# Nanobody design against small nuclear ribonucleoprotein F

The site on small nuclear ribonucleoprotein F posed a mixed chemical problem. Leucine, methionine and aromatic side chains offered surface to bury, but they lay among basic residues, asparagines and backbone groups that would need partners once water was displaced.

Target sequence: QSLPLNPKPFLNGLTGKPVMVKLKWGMEYKGYLVSVDGYMNMQLANTEEYIDGALSGHLGEVLIRCNNVLYIRGVEEEEEDGEMRE

Starting nanobody: QVQLQESGGGLVQPGGSLRLSCAASGDFSEDAQVGWYRQAPGHQRELVAVKRGGVTRQYTESVKGRFTISRDNARKMVYLQMNSLKPEDTAVYYCNAVVFSPRTGEVRFEDYWGQGTQVTVSS

Predicted starting complex, target first:
Amino acid sequence: QSLPLNPKPFLNGLTGKPVMVKLKWGMEYKGYLVSVDGYMNMQLANTEEYIDGALSGHLGEVLIRCNNVLYIRGVEEEEEDGEMRE
Amino acid sequence: QVQLQESGGGLVQPGGSLRLSCAASGDFSEDAQVGWYRQAPGHQRELVAVKRGGVTRQYTESVKGRFTISRDNARKMVYLQMNSLKPEDTAVYYCNAVVFSPRTGEVRFEDYWGQGTQVTVSS
């Protein structure tokens, strides 16, 4: 049985980085974690919404209330390379 | 796993007070976020109060100054003190806990609810 943890240090480490947030209602939000408040509510930027695994929209800035979250994880930034011209 | 059981609901006159209690059992940690939600007939369940840590509390605007959430970690109890009750506070009140569980590369938010306790404010 894993011991419960204080999630704030983990979330602080993800601030400014790409994350994926799975909501308990089935949708997933992928974007950059802008901030986390003291209630574990999260603000994301450049957010893509996925419903049942399919991209459903680009939402820009999104506030996600803690009570809707199933999990959050970091996402490796995908490189758009195959070319190195820049 | 966490189980939550509310108590303290009932019928009260406008202007009265009630104290709701929520007994937690199981893997209830001091780091869990606790809260109270309510659902009135014909409405969606709404946040009333949430508490995380020693000093962090948030309330929906309509209850600020009247309701106080508190917690006794030693007894695994969560409370909602409700003062100056109004008919619009009539609802089923639910205790909620969010337990944060570590995994490699992620944190899971494990959400637990009680069965609810009815609060009715009527003359």

All structures, and all verdicts on binding, came from computation rather than measurement. Each candidate was built on and compared with the working design, the best one up to that point. Numbering is sequential along each chain, not an antibody scheme, and residues are the binder's unless assigned to the target.

## D31N

For this binder, D31N was predicted to be binding-neutral. In CDR1, Asp31 had rested against the target's loop residue Asn6, and the similarly shaped Asn31 reached target Leu5 as well. The negative charge seemed dispensable here, and the working design stayed unchanged.

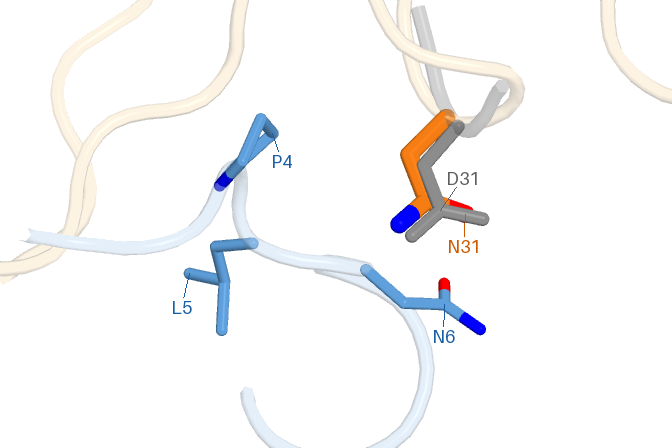
D31N beside target Pro4, Leu5 and Asn6, with the old side chain gray, the new one orange and target residues blue. In every panel, a dashed line is a polar contact in that particular model; the text follows the consensus of the predictions, so the two can differ.

## F100L

For the F100L variant, predicted binding deteriorated. Phe100 in CDR3 had lain against the target's Pro7, Met40 and Cys66, whereas the leucine variant could not be placed reliably. A smaller side chain may have been unable to span that nonpolar patch, and Phe100 was retained.

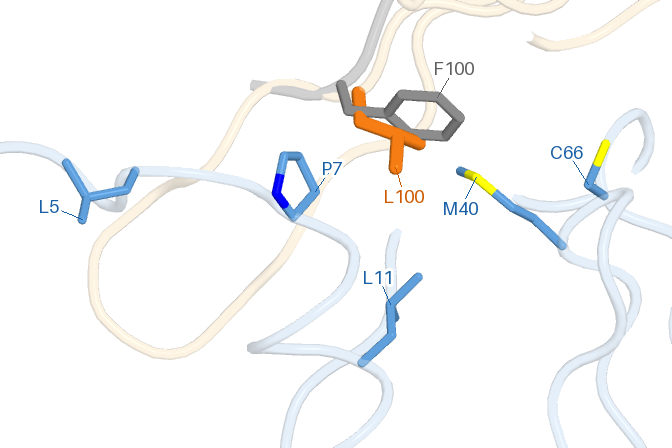
F100L with target Leu5, Pro7, Leu11, Met40 and Cys66.

## G54D + V107M

With G54D + V107M, binding was expected to be better, and the pair entered the working design. CDR2 position 54 had no lasting target contact before or after. In CDR3, Met107 kept valine's contacts with the target's helical Pro7 and Phe10 and its backbone pairing with target Ile72. Asp31 gained a hydrogen bond to the target's Asn6 backbone. A longer nonpolar side chain may have suited the helix, but neither swap was tested alone.

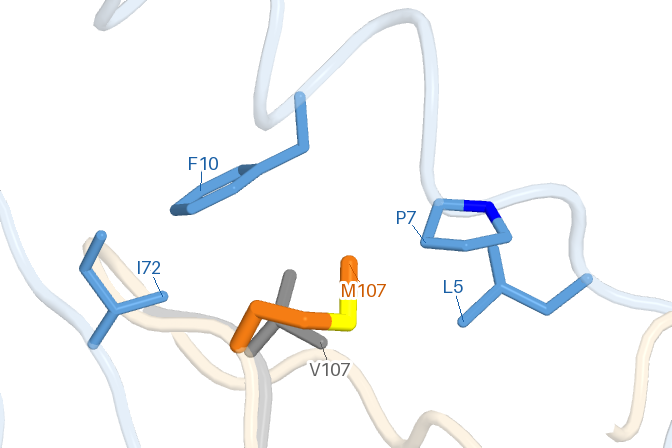
V107M with target Leu5, Pro7, Phe10 and Ile72.

## D31L + E106V + R108W

The complex bearing D31L + E106V + R108W was predicted to be far looser than the working design's. No dependable pose emerged, and the swaps were dropped. Leucine could not supply Asp31's side-chain hydrogen bond, valine removed an acid beside the target's Arg73, and tryptophan put a bulky ring where Arg108 had met target Tyr71. Any of these could have contributed.

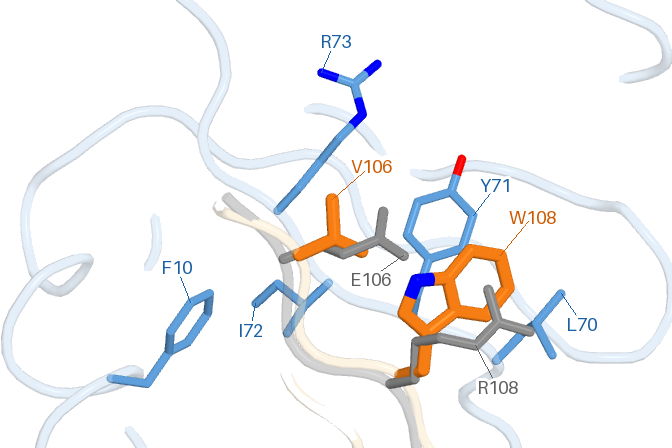
E106V + R108W with target Phe10, Leu70, Tyr71, Ile72 and Arg73.

## G26I + R57Y + F109M

The G26I + R57Y + F109M variant was modelled as binding less tightly, and was set aside. Its placement was uncertain. Gly26 in CDR1 had made no regular contact, and Arg57 in CDR2 had bonded to target Tyr39 through its backbone. Phe109 in CDR3 had covered the target's Met42, Cys66, Val69 and Ile72, making the loss of its ring a plausible but unproven cause.

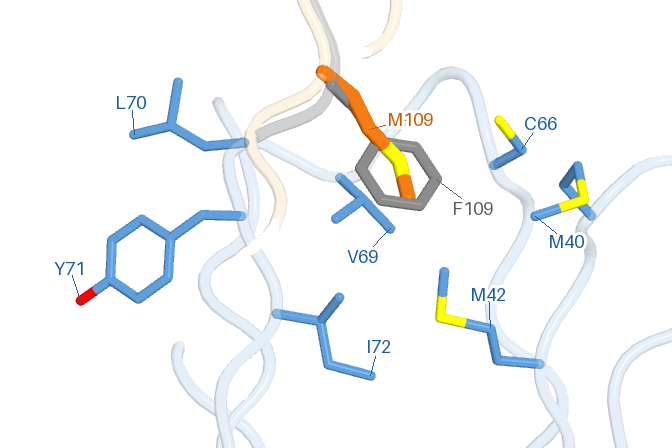
F109M with target Met40, Met42, Cys66 and Val69 through Ile72.

## D31N + R52N + E106V

Introduced together, D31N + R52N + E106V were a predicted setback and were not kept. The model gave no trustworthy arrangement. Arg52 in CDR2 had touched the target's Lys8 and Met40 and bonded to its Gly38 backbone. Losing Glu106 beside target Arg73 was a feature shared with the earlier E106V candidate, though other swaps accompanied it both times.

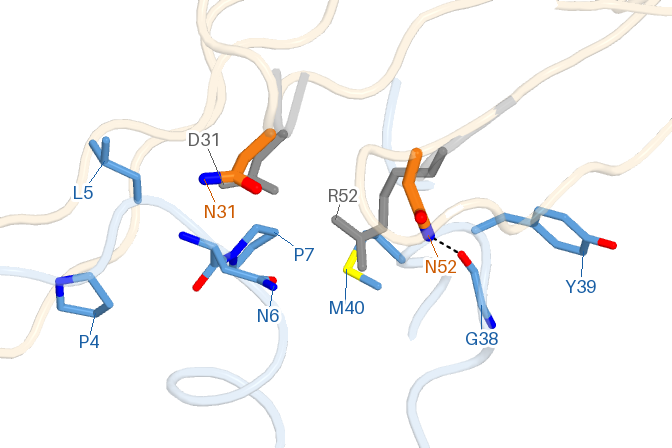
R52N + D31N with target Pro4 through Pro7 and Gly38 through Met40.

## T56S

For this binder, T56S was computed to make little difference. Serine at this CDR2 position still lay against the target's Tyr39, suggesting that threonine's methyl group added little, although the hydrogen bonds from Gln33 and Gln58 to that tyrosine disappeared. Thr56 stayed for the time being.

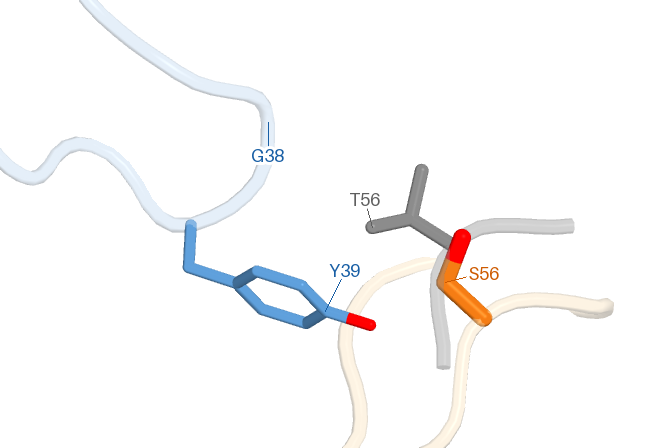
T56S with target Gly38 and Tyr39.

## V98I

For the V98I variant, predicted binding improved, and the swap was carried forward. Val98 in CDR3 had touched the target's Cys66, while isoleucine extended to target Asn67 too. The extra carbon probably filled space beside this short helix, outweighing the loss of Gln33's hydrogen bond to target Tyr39 and Phe109's contact with target Ile72.

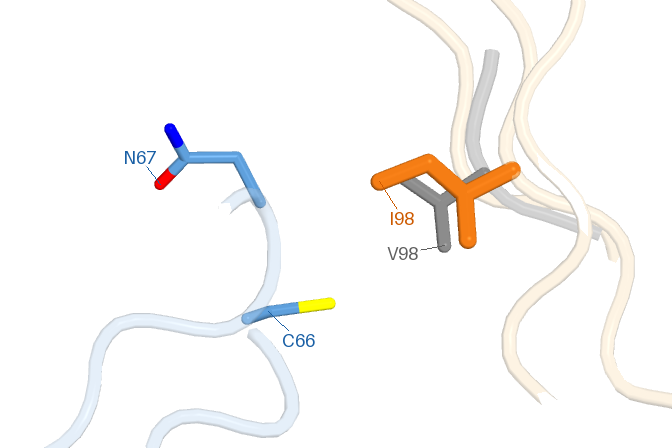
V98I with target Cys66 and Asn67.

## T56A + P102I + D111E

With T56A + P102I + D111E, binding was expected to be far better, and all three joined the working design. In CDR3, Pro102 had contacted the target's Ser2 and Leu5, whereas Ile102 met its Phe10, a natural partner for a branched hydrocarbon. Glu111 preserved aspartate's salt bridge to target Lys24.

In CDR2, Ala56 traded threonine's contacts with target Gly38 and Tyr39 for a backbone hydrogen bond to that tyrosine. Val50 gained such a bond and Arg57 lost one. The benefit could have come from either loop or both.

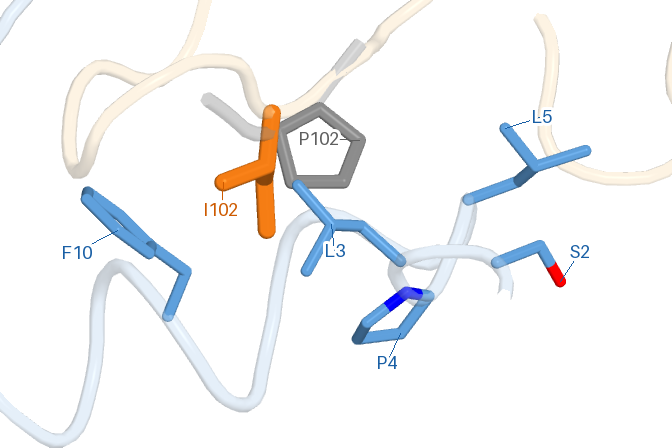
P102I with target Ser2, Leu3, Pro4, Leu5 and Phe10.

## R57Y + G105S + E111Q

The complex bearing R57Y + G105S + E111Q was predicted to be much looser, so the working design stood. Tyr57 gained a backbone hydrogen bond to target Tyr39 as Val50 lost its own, and CDR3 position 105 remained at the fringe of the interface. Uncharged Gln111 gave up the salt bridge and only grazed target Lys24, the clearest chemical loss, though not an isolated one.

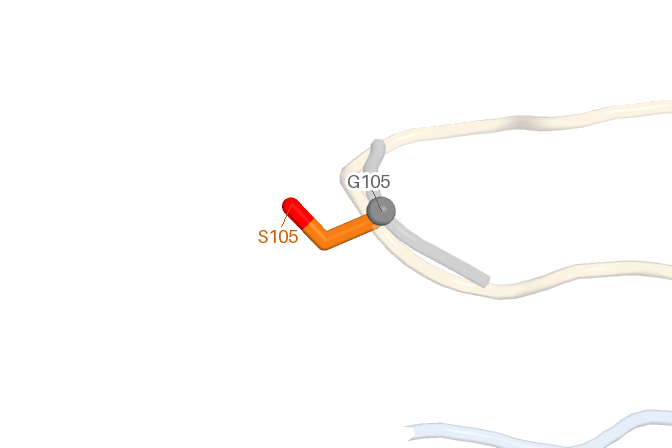
G105S, with no target residue near enough to be drawn.

## V50S + I98D + E111R

The V50S + I98D + E111R variant was modelled as binding far less tightly and was discarded. It had no well-defined position on the target. Polar side chains replaced the nonpolar ones against the target's Tyr39 and Cys66, while a positive charge replaced the partner of target Lys24. Each was a plausible liability.

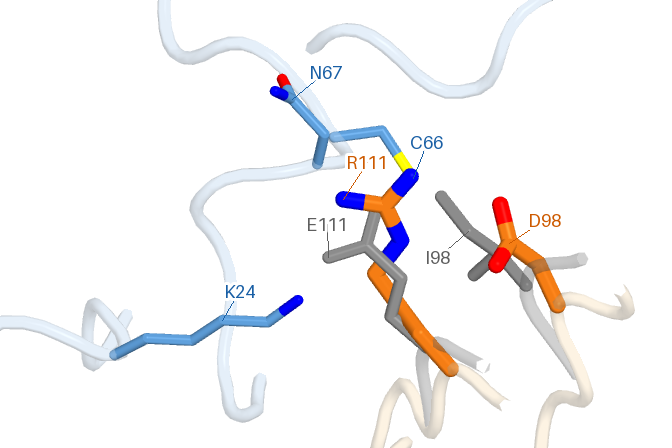
I98D + E111R with target Lys24, Cys66 and Asn67.

## F109L

Introduced into this binder, F109L was a large predicted setback, and Phe109 remained. Leucine kept the backbone pairing with target Leu70 and still touched target Cys66 and Val69, but no longer reached target Met42. Contacts from Gln33, Val50 and Arg52 to target Tyr39 were also lost. Being nonpolar was apparently insufficient without the ring's reach and flat shape.

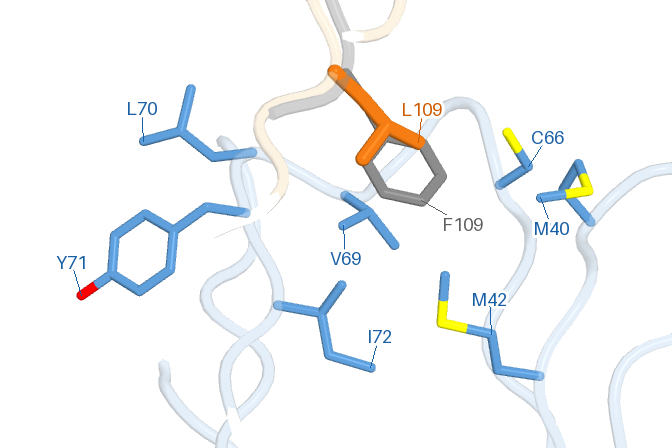
F109L with target Met40, Met42, Cys66 and Val69 through Ile72.

## V50A + F109P + E111R

For this binder, V50A + F109P + E111R were predicted to hinder binding, and none was adopted. Ala50 kept its backbone bond to target Tyr39 but lost valine's packing there. Proline, which has no backbone NH, lost the pairing with target Leu70 and also fell short of target Met42. Arg111 formed hydrogen bonds to the target's Cys66, Asn67 and Val69, but put a like charge near its Lys24. The new bonds seemingly could not offset the combined losses.

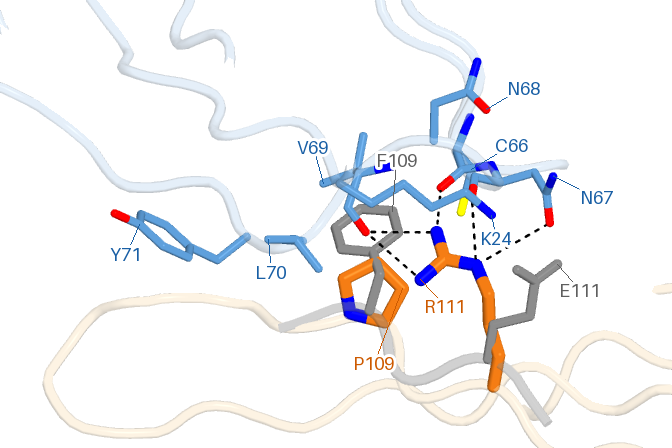
F109P + E111R with target Lys24 and Cys66 through Tyr71.

## Q33N + M107L + R108Y

For the Q33N + M107L + R108Y variant, predicted binding improved, making it the working design. In CDR1, the shorter Asn33 stayed against target Tyr39 and added a hydrogen bond to its backbone. Leu107 preserved methionine's contacts with the target's Pro7, Phe10, Leu11 and Ile72. Tyr108 took over arginine's place against target Tyr71, where ring-to-ring contact may have helped. The individual contributions were not separated.

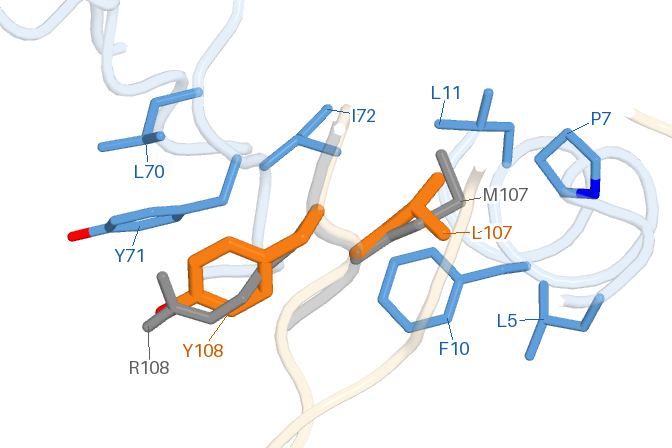
M107L + R108Y with target Leu5, Pro7, Phe10, Leu11 and Leu70 through Ile72.

## D31N + A32Y + R52N

With D31N + A32Y + R52N, binding was expected to be far poorer, and the candidate was dropped. Asn31 lost its hold on the target's Leu5 and Asn6 backbone. Asn52 kept the bond to target Gly38 but gave up arginine's contacts with target Asn6, Pro7 and Tyr39. Position 32 made no consistent target contact either way, although a bulky tyrosine might have disturbed CDR1.

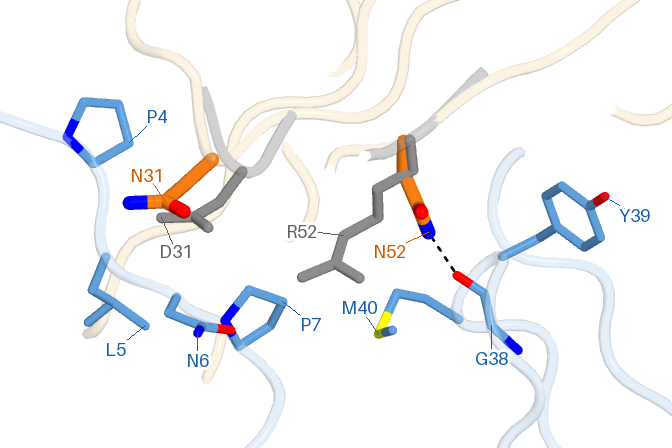
R52N + D31N with target Pro4 through Pro7 and Gly38 through Met40.

## R52N

The complex bearing R52N alone was predicted to be about as tight as the working design's, which stayed in place. Asn52 touched only target Tyr39, without arginine's hydrogen bonds to target Asn6 and Gly38. Those bonds apparently counted for little, so the preceding decline more likely arose from A32Y, D31N or the combination.

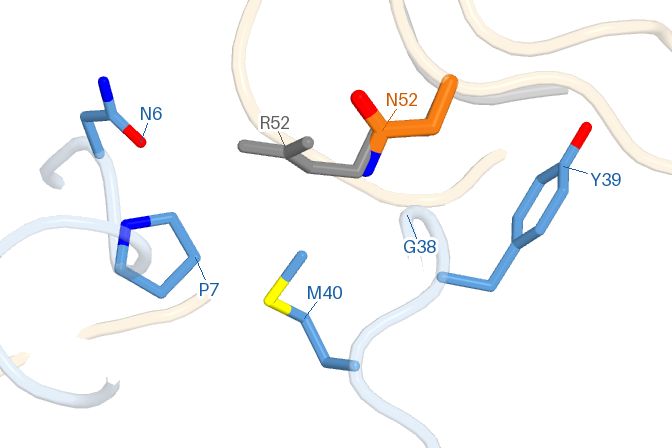
R52N with target Asn6, Pro7, Gly38, Tyr39 and Met40.

## What the target wants from a binder

The best design carried Q33N + G54D + T56A + V98I + P102I + V107L + R108Y + D111E. Its interface was modelled with confidence, and its predicted binding was far better than the starting nanobody's.

Final sequence: QVQLQESGGGLVQPGGSLRLSCAASGDFSEDANVGWYRQAPGHQRELVAVKRGDVARQYTESVKGRFTISRDNARKMVYLQMNSLKPEDTAVYYCNAIVFSIRTGELYFEEYWGQGTQVTVSS

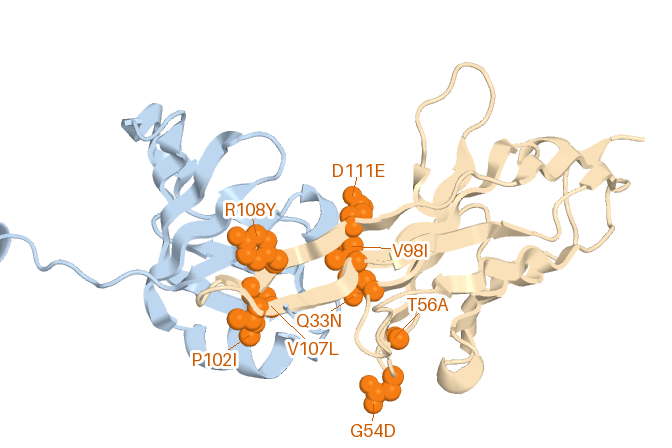
The whole final complex, with the target pale blue, the binder pale orange and side chains that differ from the start as orange spheres.

The predictions favored a nonpolar CDR3 whose backbone paired with the target's strand at Leu70 and Ile72. Single swaps gave the firmest evidence: phenylalanine over leucine at 100 and 109, facing the target's Met40 and Met42 region, and isoleucine over valine at 98, beside target Cys66 and Asn67.

Grouped swaps gave softer support for Ile102 and Leu107 against target Phe10, Tyr108 against target Tyr71, and acids at 106 and 111 opposite target Arg73 and Lys24. Around target Tyr39, the favored arrangement used compact residues, Asn33, Val50 and Ala56, to make hydrogen bonds. Asn31, Asn52 and Ser56 were each tolerated when introduced alone.

Above all, the predictions argued against shrinking either phenylalanine. Less conclusively, they disfavored proline in the paired strand, polar replacements at 50 and 98, bulk at 32, and removal of either acid that faced the target's basic residues.